The target was the flagellar protein FliT from Candidatus Caldatribacterium, or possibly one domain of it: MGREPLELLEELLKVTLEMHGEVLAGSLDRLPEYLTARQHLIDALGPLLQELGDADRSQALALLREIVEKDEEVRHWVEELLKRELTSLKEGQRTVQAMRAFRENLGGSASSRFIESEG

The starting design was a 73-residue minibinder: MTFEEALRRFEEADDEEAEERYIEVLKAALDEIEAAADPGSLLARNSVFGLVVLVYEARERLRRILRRRRRRR

Here is the predicted structure of the unmutated complex.
């Protein structure tokens, strides 16, 4: 008999909490490792959750609720991170375009490029 | 455009076009992340986080391209 679904859910929560802590601390270096581990656990859980008995259902739902809550926090954080990067890139483009237009009105000087946006 | 199409266009882009193609990648990733704001499945959530990995790999490639262009100036 394979691993019990509650054991797999507890392991999934553990990995998810580790991912959450590191991502919110600003580290994405280990994200591929966390996603690989999560994918294995998710794949193993699919068929086992269909066979879950009534006695374990309440605990399984509690674990799933915690996992989903932490995933939503990570999703929101990365969404904000990407939005800030997009805004920064667009502001850099607007500044470069304004500088080019200003120099063209002064009689054809070389354009400048905004280089510092790479962070 | 889809994230996969935007990423392909970025990977095929000349150095001159790379920043604009990367902006397309960011927009497509945000569209996917926003569309998944109410997911009912753990698989959907894991896939969304996978997009972030690919975006950061693209970002590192863009950084190398921009450094290369600065040295030539």
């Amino acid at each position: 008999m394979g691993r019990e679904p509650l054991e797999l859910l507890e392991e999934l929560l553990k990995v998810t909490l580790e991912m959450h802590g590191e991502v919110l601390a600003g580290s994405l270096d280990r994200l591929p490792e966390y996603l690989t581990a999560r994918q294995h656990l998710i794949d193993a859980l699919g068929p086992l959750l269909q066979e879950l008995g009534d006695a374990d259902r309440s605990q399984a739902l509690a674990l799933l609720r915690e996992i989903v809550e932490k995933d939503e926090e990570v999703r929101h954080w990365v969404e904000e991170l990407l939005k800030r990067e997009l805004t920064s890139l667009k502001e850099g483009q607007r500044t470069v375009q304004a500088m080019r237009a200003f120099r063209e009105n002064l009689g054809g000087s070389a354009s400048s490029r905004f280089i510092e946006s790479e962070g | 455009m889809t994230f996969e199409e935007a990423l392909r266009r970025f990977e095929e882009a000349d150095d001159e076009e790379a920043e604009e193609r990367y902006i397309e990648v960011l927009k497509a990733a945000l569209d996917e992340i926003e569309a998944a704001a109410d997911p009912g499945s753990l698989l959907a959530r894991n896939s969304v986080f996978g997009l972030v990995v690919l975006v950061y790999e693209a970002r590192e490639r863009l950084r190398r391209i921009l450094r290369r262009r600065r040295r030539r100036r």

The site on FliT was mostly helical. The binder's second helix lay along target Leu82, Leu86 and Leu89, which were flanked by charged residues. Its third helix set Phe49 against target Met19, Leu35 and Val74, with target Arg38, Gln39 and Ile42 nearby. Every structure here, and every gain, loss or lack of change, was a computational estimate and not a measurement.

## Position 55

The first mutant had threonine in place of binder Val55, which only grazed target Leu82. Predicted binding was unchanged. Threonine, similar in shape but polar, kept that faint contact, so little seemed to depend on it. The starting design remained the running best.

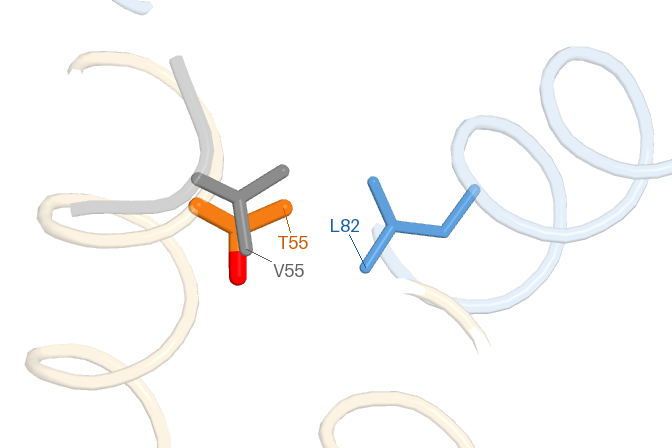
Threonine (orange, the new side chain) in place of Val55 (gray, the old), beside Leu82 of the target (blue). Here and below, any dashes link polar atoms that lie close in one sampled model; the text goes by what most predictions agree on, which may be fewer bonds.

## Position 53

Next came methionine in place of binder Val53, which rested on target Leu31 and Pro32. This was predicted to weaken binding. Methionine held Pro32 but lost Leu31, suggesting that a short, branched side chain fitted this patch better.

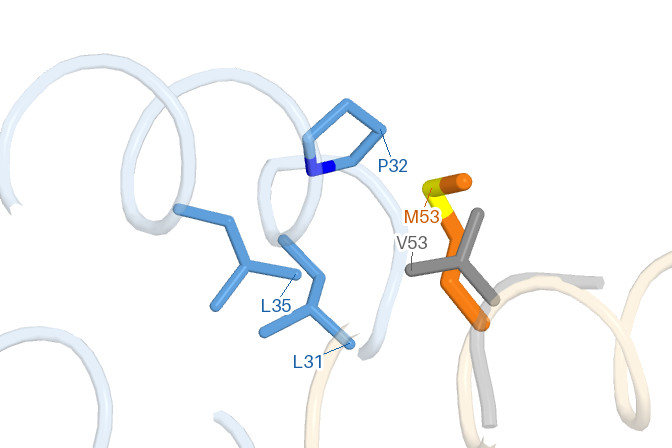
Methionine in place of Val53, with target Leu31, Pro32 and Leu35.

## Positions 19 and 30

This mutant combined aspartate in place of binder Glu19, which brushed target Leu89, with arginine in place of Leu30, which lay against target Glu79, Leu82 and Lys83. Predicted affinity fell steeply, and no reliable pose emerged. A positive charge between a leucine and a lysine was a plausible cause, but neither mutation was tested alone.

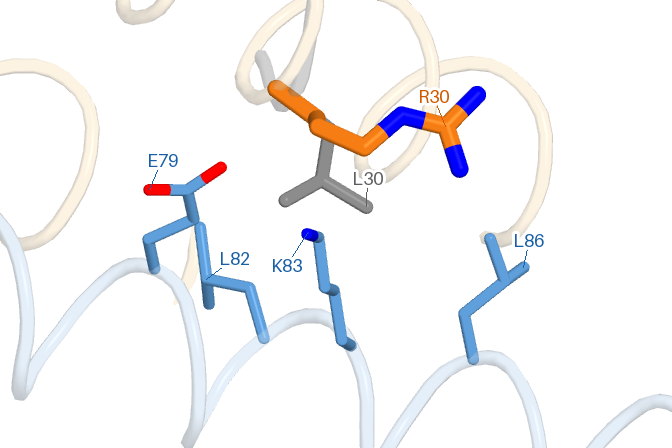
Arginine in place of Leu30, overlaid on the earlier design's pose, with target Glu79, Leu82, Lys83 and Leu86.

## Position 30

Tyrosine in place of binder Leu30 faced the same target Glu79, Leu82 and Lys83. It came out behind in the prediction. The ring kept Glu79 and Lys83 but missed Leu82, and binder Glu34 lost its salt bridge to Lys83. Leucine probably reached the hydrophobic part of this site more easily.

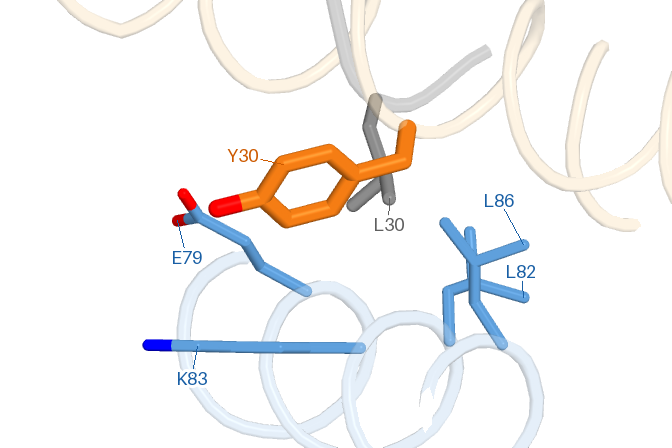
Tyrosine in place of Leu30, with target Glu79, Leu82 and Lys83.

## Position 46

Then came glutamine in place of binder Asn46, which hydrogen-bonded to target Arg38, Gln39 and the backbone of Leu35, and touched Ile42. Predicted binding was improved. Glutamine kept all this and also packed against Arg38, although the binder's Glu34 salt bridge disappeared. The extra methylene apparently added contact while preserving the amide's bonds. This mutant became the running best.

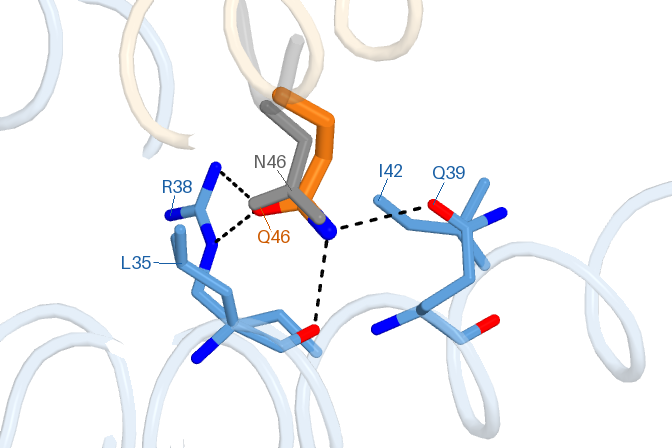
Glutamine in place of Asn46, with target Leu35, Arg38, Gln39 and Ile42.

## Positions 26 and 39

Arginine in place of binder Leu26, which nestled against target Leu82, Glu85 and Leu86, was paired with aspartate in place of Pro39, a loop residue with no lasting target contact. The pair was predicted to be severely damaging. Arginine gained a salt bridge to Glu85 and hydrogen bonds to the target backbone, but the pose shifted and binder Tyr22 lost Glu85. Either a poor fit at 26 or a looser loop without proline could have been responsible.

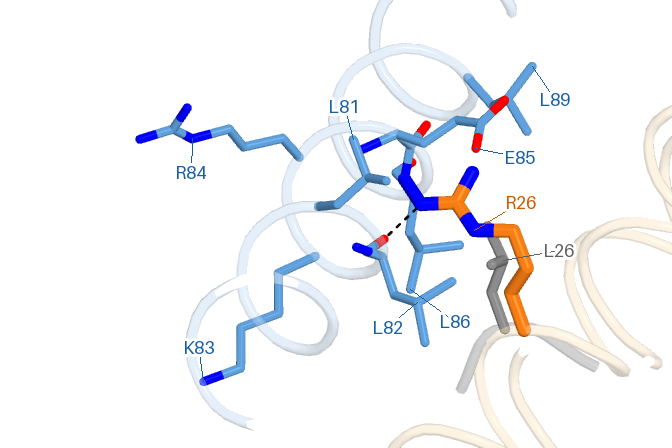
Arginine in place of Leu26, with target Leu82, Glu85, Leu86 and Leu89.

## Position 73

Glutamine in place of binder Arg73 altered the last residue, which had no steady partner on the target. Predicted affinity held level. Glutamine found no partner either, and the mutation was set aside.

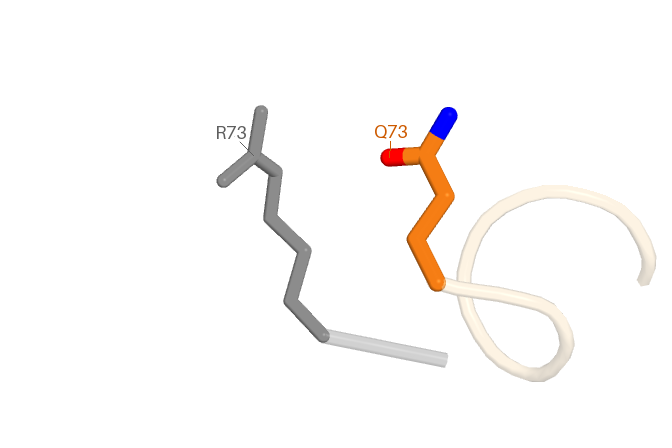
Glutamine in place of Arg73, with no target residue near enough to draw.

## Position 20

The next mutant had tyrosine in place of binder Glu20, by now barely in contact with target Gln93. It was predicted to be tolerated, without benefit. The ring made no stable contact, so this edge of the interface seemed to matter little.

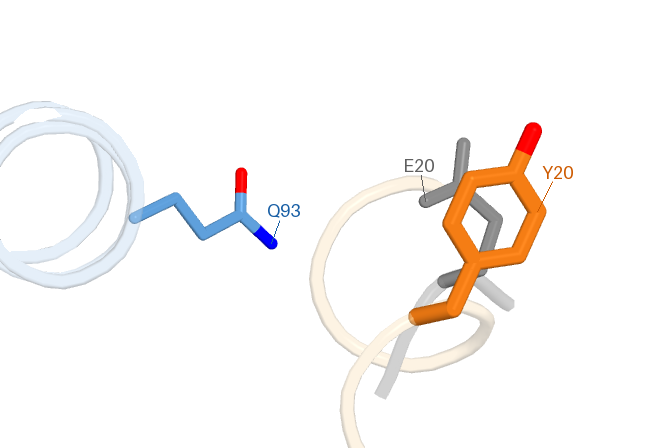
Tyrosine in place of Glu20, near target Gln93.

## Position 46

Aspartate in place of binder Gln46 put an acid where the amide had bonded to target Leu35, Arg38 and Gln39. Predicted binding was sharply reduced. Aspartate formed a salt bridge with Arg38 but gave up the other contacts. A carboxylate cannot donate a hydrogen bond to a backbone carbonyl, which may explain why the charge pair was a poor trade.

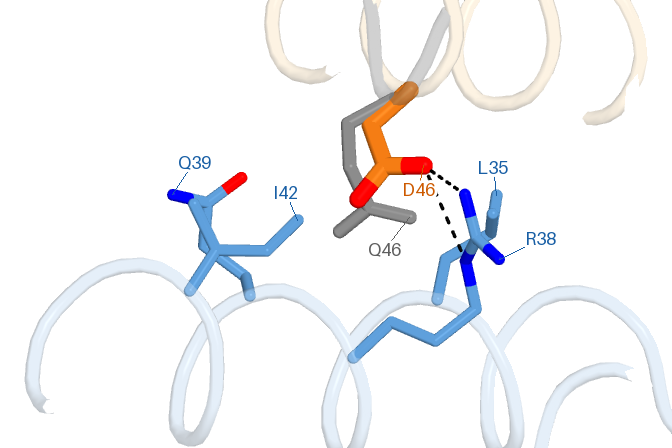
Aspartate in place of Gln46, with target Leu35, Arg38, Gln39 and Ile42.

## Position 59

Threonine went in place of binder Arg59, which lay against target Glu85 and formed a salt bridge with it. The mutant came out far behind in the prediction. Threonine made no steady contact, and binder Leu26 slipped off target Leu82. A long, positive side chain probably helped anchor this region.

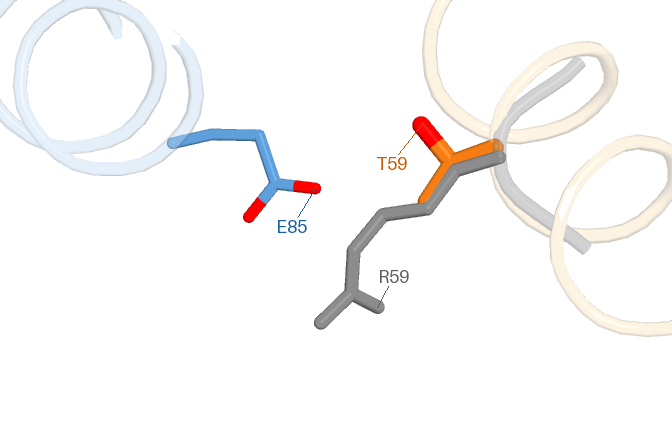
Threonine in place of Arg59, with target Glu85.

## Positions 48 and 73

This mutant carried isoleucine in place of binder Val48 and glutamine in place of Arg73; neither old residue touched the target consistently. Predicted affinity rose. Isoleucine just reached target Arg75, while Gln73 stayed clear. Since the mutation at 73 had been neutral alone, isoleucine was the likelier cause, though so light a contact explained little. Both mutations entered the running best.

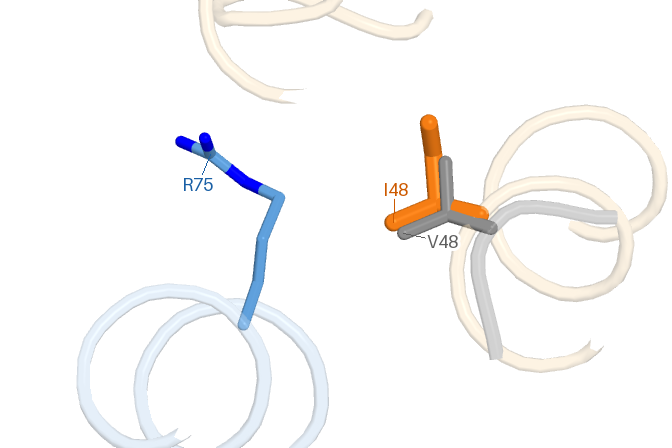
Isoleucine in place of Val48, with target Arg75.

## Position 26

Phenylalanine in place of binder Leu26 put a ring where leucine had met target Leu82, Glu85 and Leu86. It was predicted to weaken binding greatly. No trustworthy pose was found. Hydrophobicity was evidently not enough, and the space may have been too tight for anything much larger than leucine.

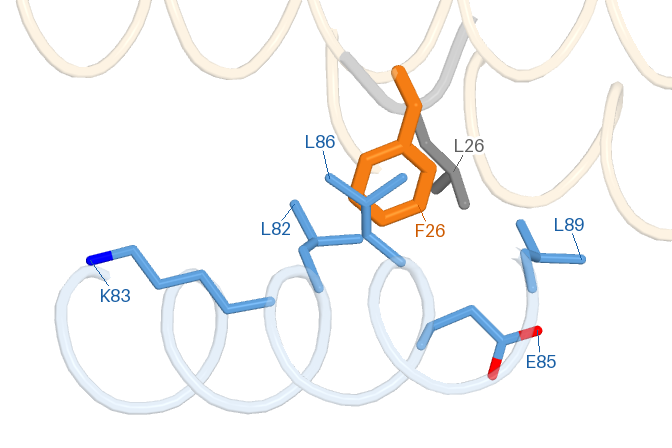
Phenylalanine in place of Leu26, with target Leu82, Glu85, Leu86 and Leu89.

## Position 43

Alanine in place of binder Leu43 trimmed a side chain that leaned on target Ile42. Predicted binding stayed about the same. The contact vanished, perhaps cheaply because binder Gln46 also covered Ile42. Leucine was retained.

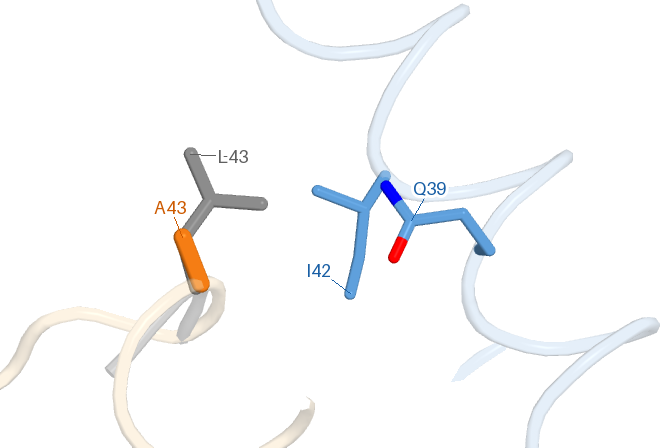
Alanine in place of Leu43, with target Gln39 and Ile42.

## Positions 46 and 56

Asparagine in place of binder Gln46, the partner of target Leu35, Arg38, Gln39 and Ile42, came with leucine in place of Tyr56, which touched target Leu28. Together they were predicted to be damaging. Asparagine kept the hydrogen bonds but lost the packing against Arg38, and leucine still reached Leu28. This mutant alone could not divide the cost between them.

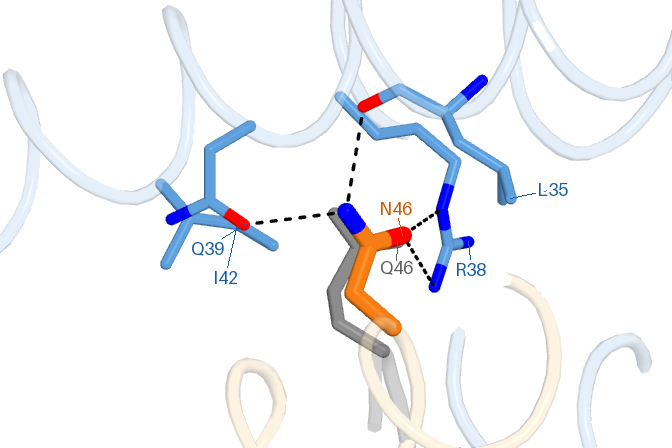
Asparagine in place of Gln46, with target Leu35, Arg38, Gln39 and Ile42.

## Position 23

Next was tryptophan in place of binder Ile23, then resting on target Leu89 and Gln93. Predicted affinity fell. Tryptophan spread across Leu86, Leu89 and Lys90, but binder Lys27 lost its contact with Leu86. The large ring may simply have crowded out its neighbor.

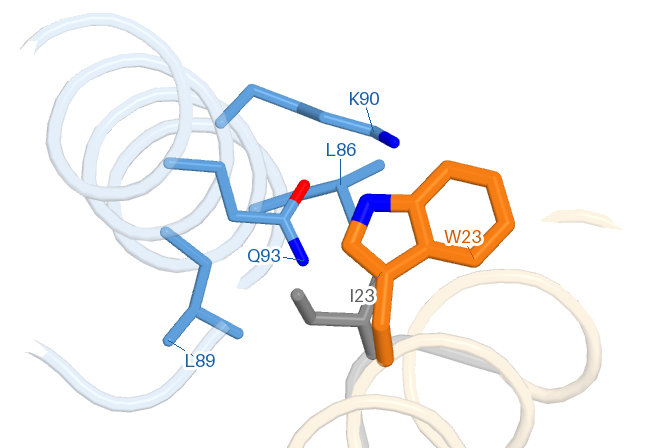
Tryptophan in place of Ile23, with target Leu86, Leu89, Lys90 and Gln93.

## Position 59

Lysine in place of binder Arg59 changed the salt-bridge partner of target Glu85. The prediction came out even. Lysine preserved both the bridge and the packing, which, set beside threonine, suggested that reach and positive charge were what counted. Arginine stayed in the running best.

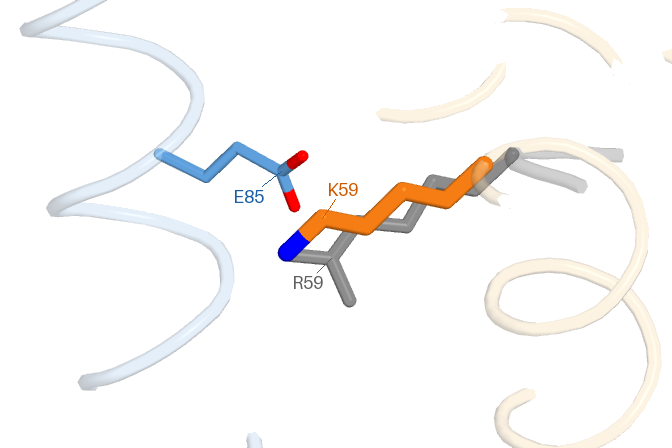
Lysine in place of Arg59, with target Glu85.

## Position 46

Asparagine in place of binder Gln46 was now tried alone, against target Leu35, Arg38, Gln39 and Ile42. Predicted binding was reduced. Again the hydrogen bonds survived and the packing against Arg38 did not. This supported the value of glutamine's length, and meant that Leu56 was not needed to explain the earlier decline.

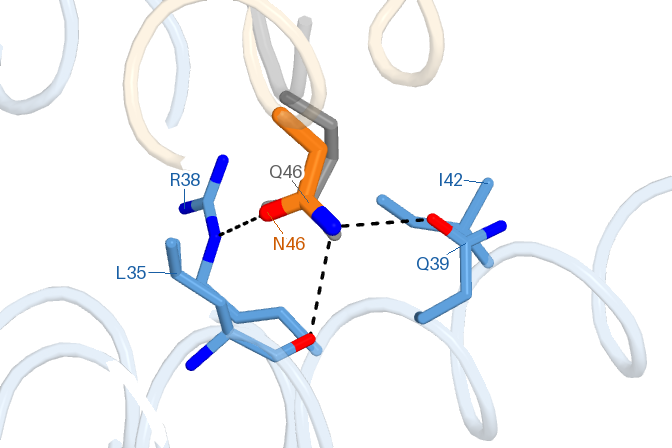
Asparagine in place of Gln46, shown with target Leu35, Arg38, Gln39 and Ile42.

## Position 46

Glutamate in place of binder Gln46 offered the same length, with a negative charge, to target Leu35, Arg38 and Gln39. Predicted affinity fell a long way. Only a glancing contact with Gln39 remained. Taken with aspartate, this implied that the site needed a neutral amide able to donate hydrogen bonds, despite the nearby arginine.

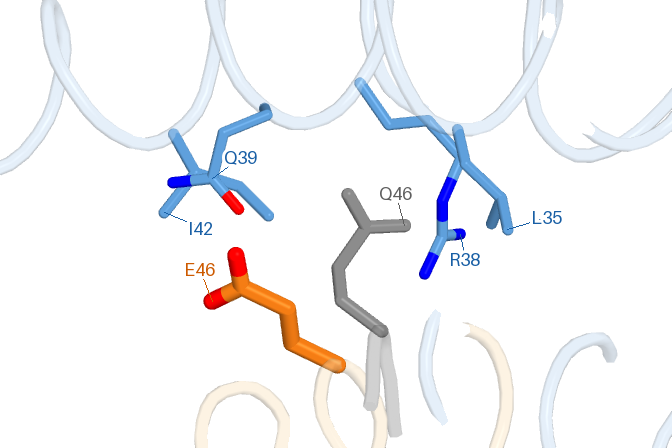
Glutamate in place of Gln46, with target Leu35, Arg38, Gln39 and Ile42.

## Position 45

Tyrosine went in place of binder Arg45, which touched target Val68 and Asp71 and formed a salt bridge with Glu72, but sat close to the like-charged Arg75. The mutation was predicted to be advantageous. Tyrosine packed against Asp71, Glu72 and Arg75 and hydrogen-bonded to Glu72. Binder Leu42 also reached target Ile67, though binder Asp38 came near the negative Glu72. A neutral ring probably suited this mixed-charge surface by covering it without repelling Arg75. The mutation was kept.

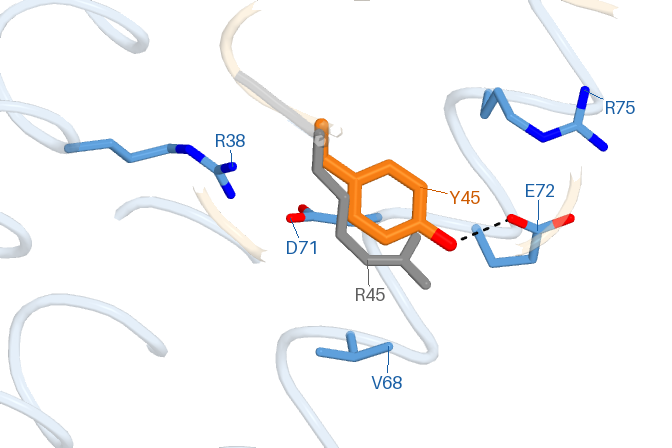
Tyrosine in place of Arg45, with target Val68, Asp71, Glu72 and Arg75.

## What the predictions favored

That last mutant was the best overall, carrying Tyr45, Gln46, Ile48 and Gln73. It came out far ahead of the start in the prediction, with a confidently modelled interface.

Its sequence was: MTFEEALRRFEEADDEEAEERYIEVLKAALDEIEAAADPGSLLAYQSIFGLVVLVYEARERLRRILRRRRRRQ

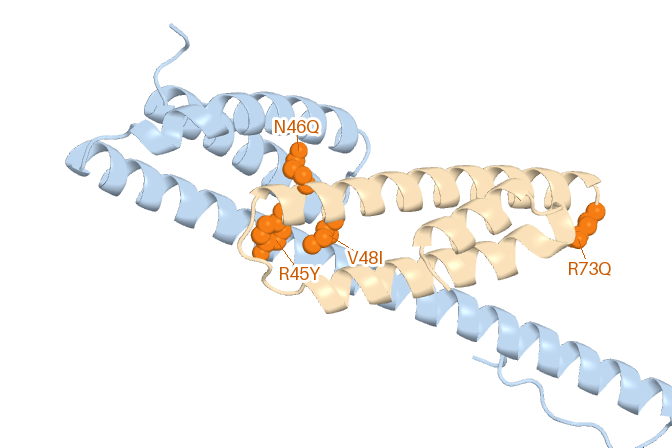
The final complex, with the target pale blue, the binder pale orange and the side chains that differ from the start as orange spheres.

On the binder's second helix, the predictions favored leucines at 26 and 30 against target Leu82 and its neighbors, and isoleucine at 23 against Leu89. On the third, they favored tyrosine at 45 over target Glu72 and Arg75, glutamine at 46 among Leu35, Arg38 and Gln39, probably isoleucine at 48, valine at 53 on Leu31 and Pro32, and arginine or lysine at 59 for Glu85. Binder Phe49, Val52 and Tyr22 stayed in the interface but were never varied, while positions 20, 43, 55 and 73 accepted the changes tried.

The predictions argued against bulky rings at 23, 26 and 30, methionine at 53, an acid at 46, and a short, uncharged residue at 59. Overall, they favored snug aliphatic side chains on FliT's leucines and neutral hydrogen bonders beside its arginines, with a positive charge reaching Glu85 from position 59.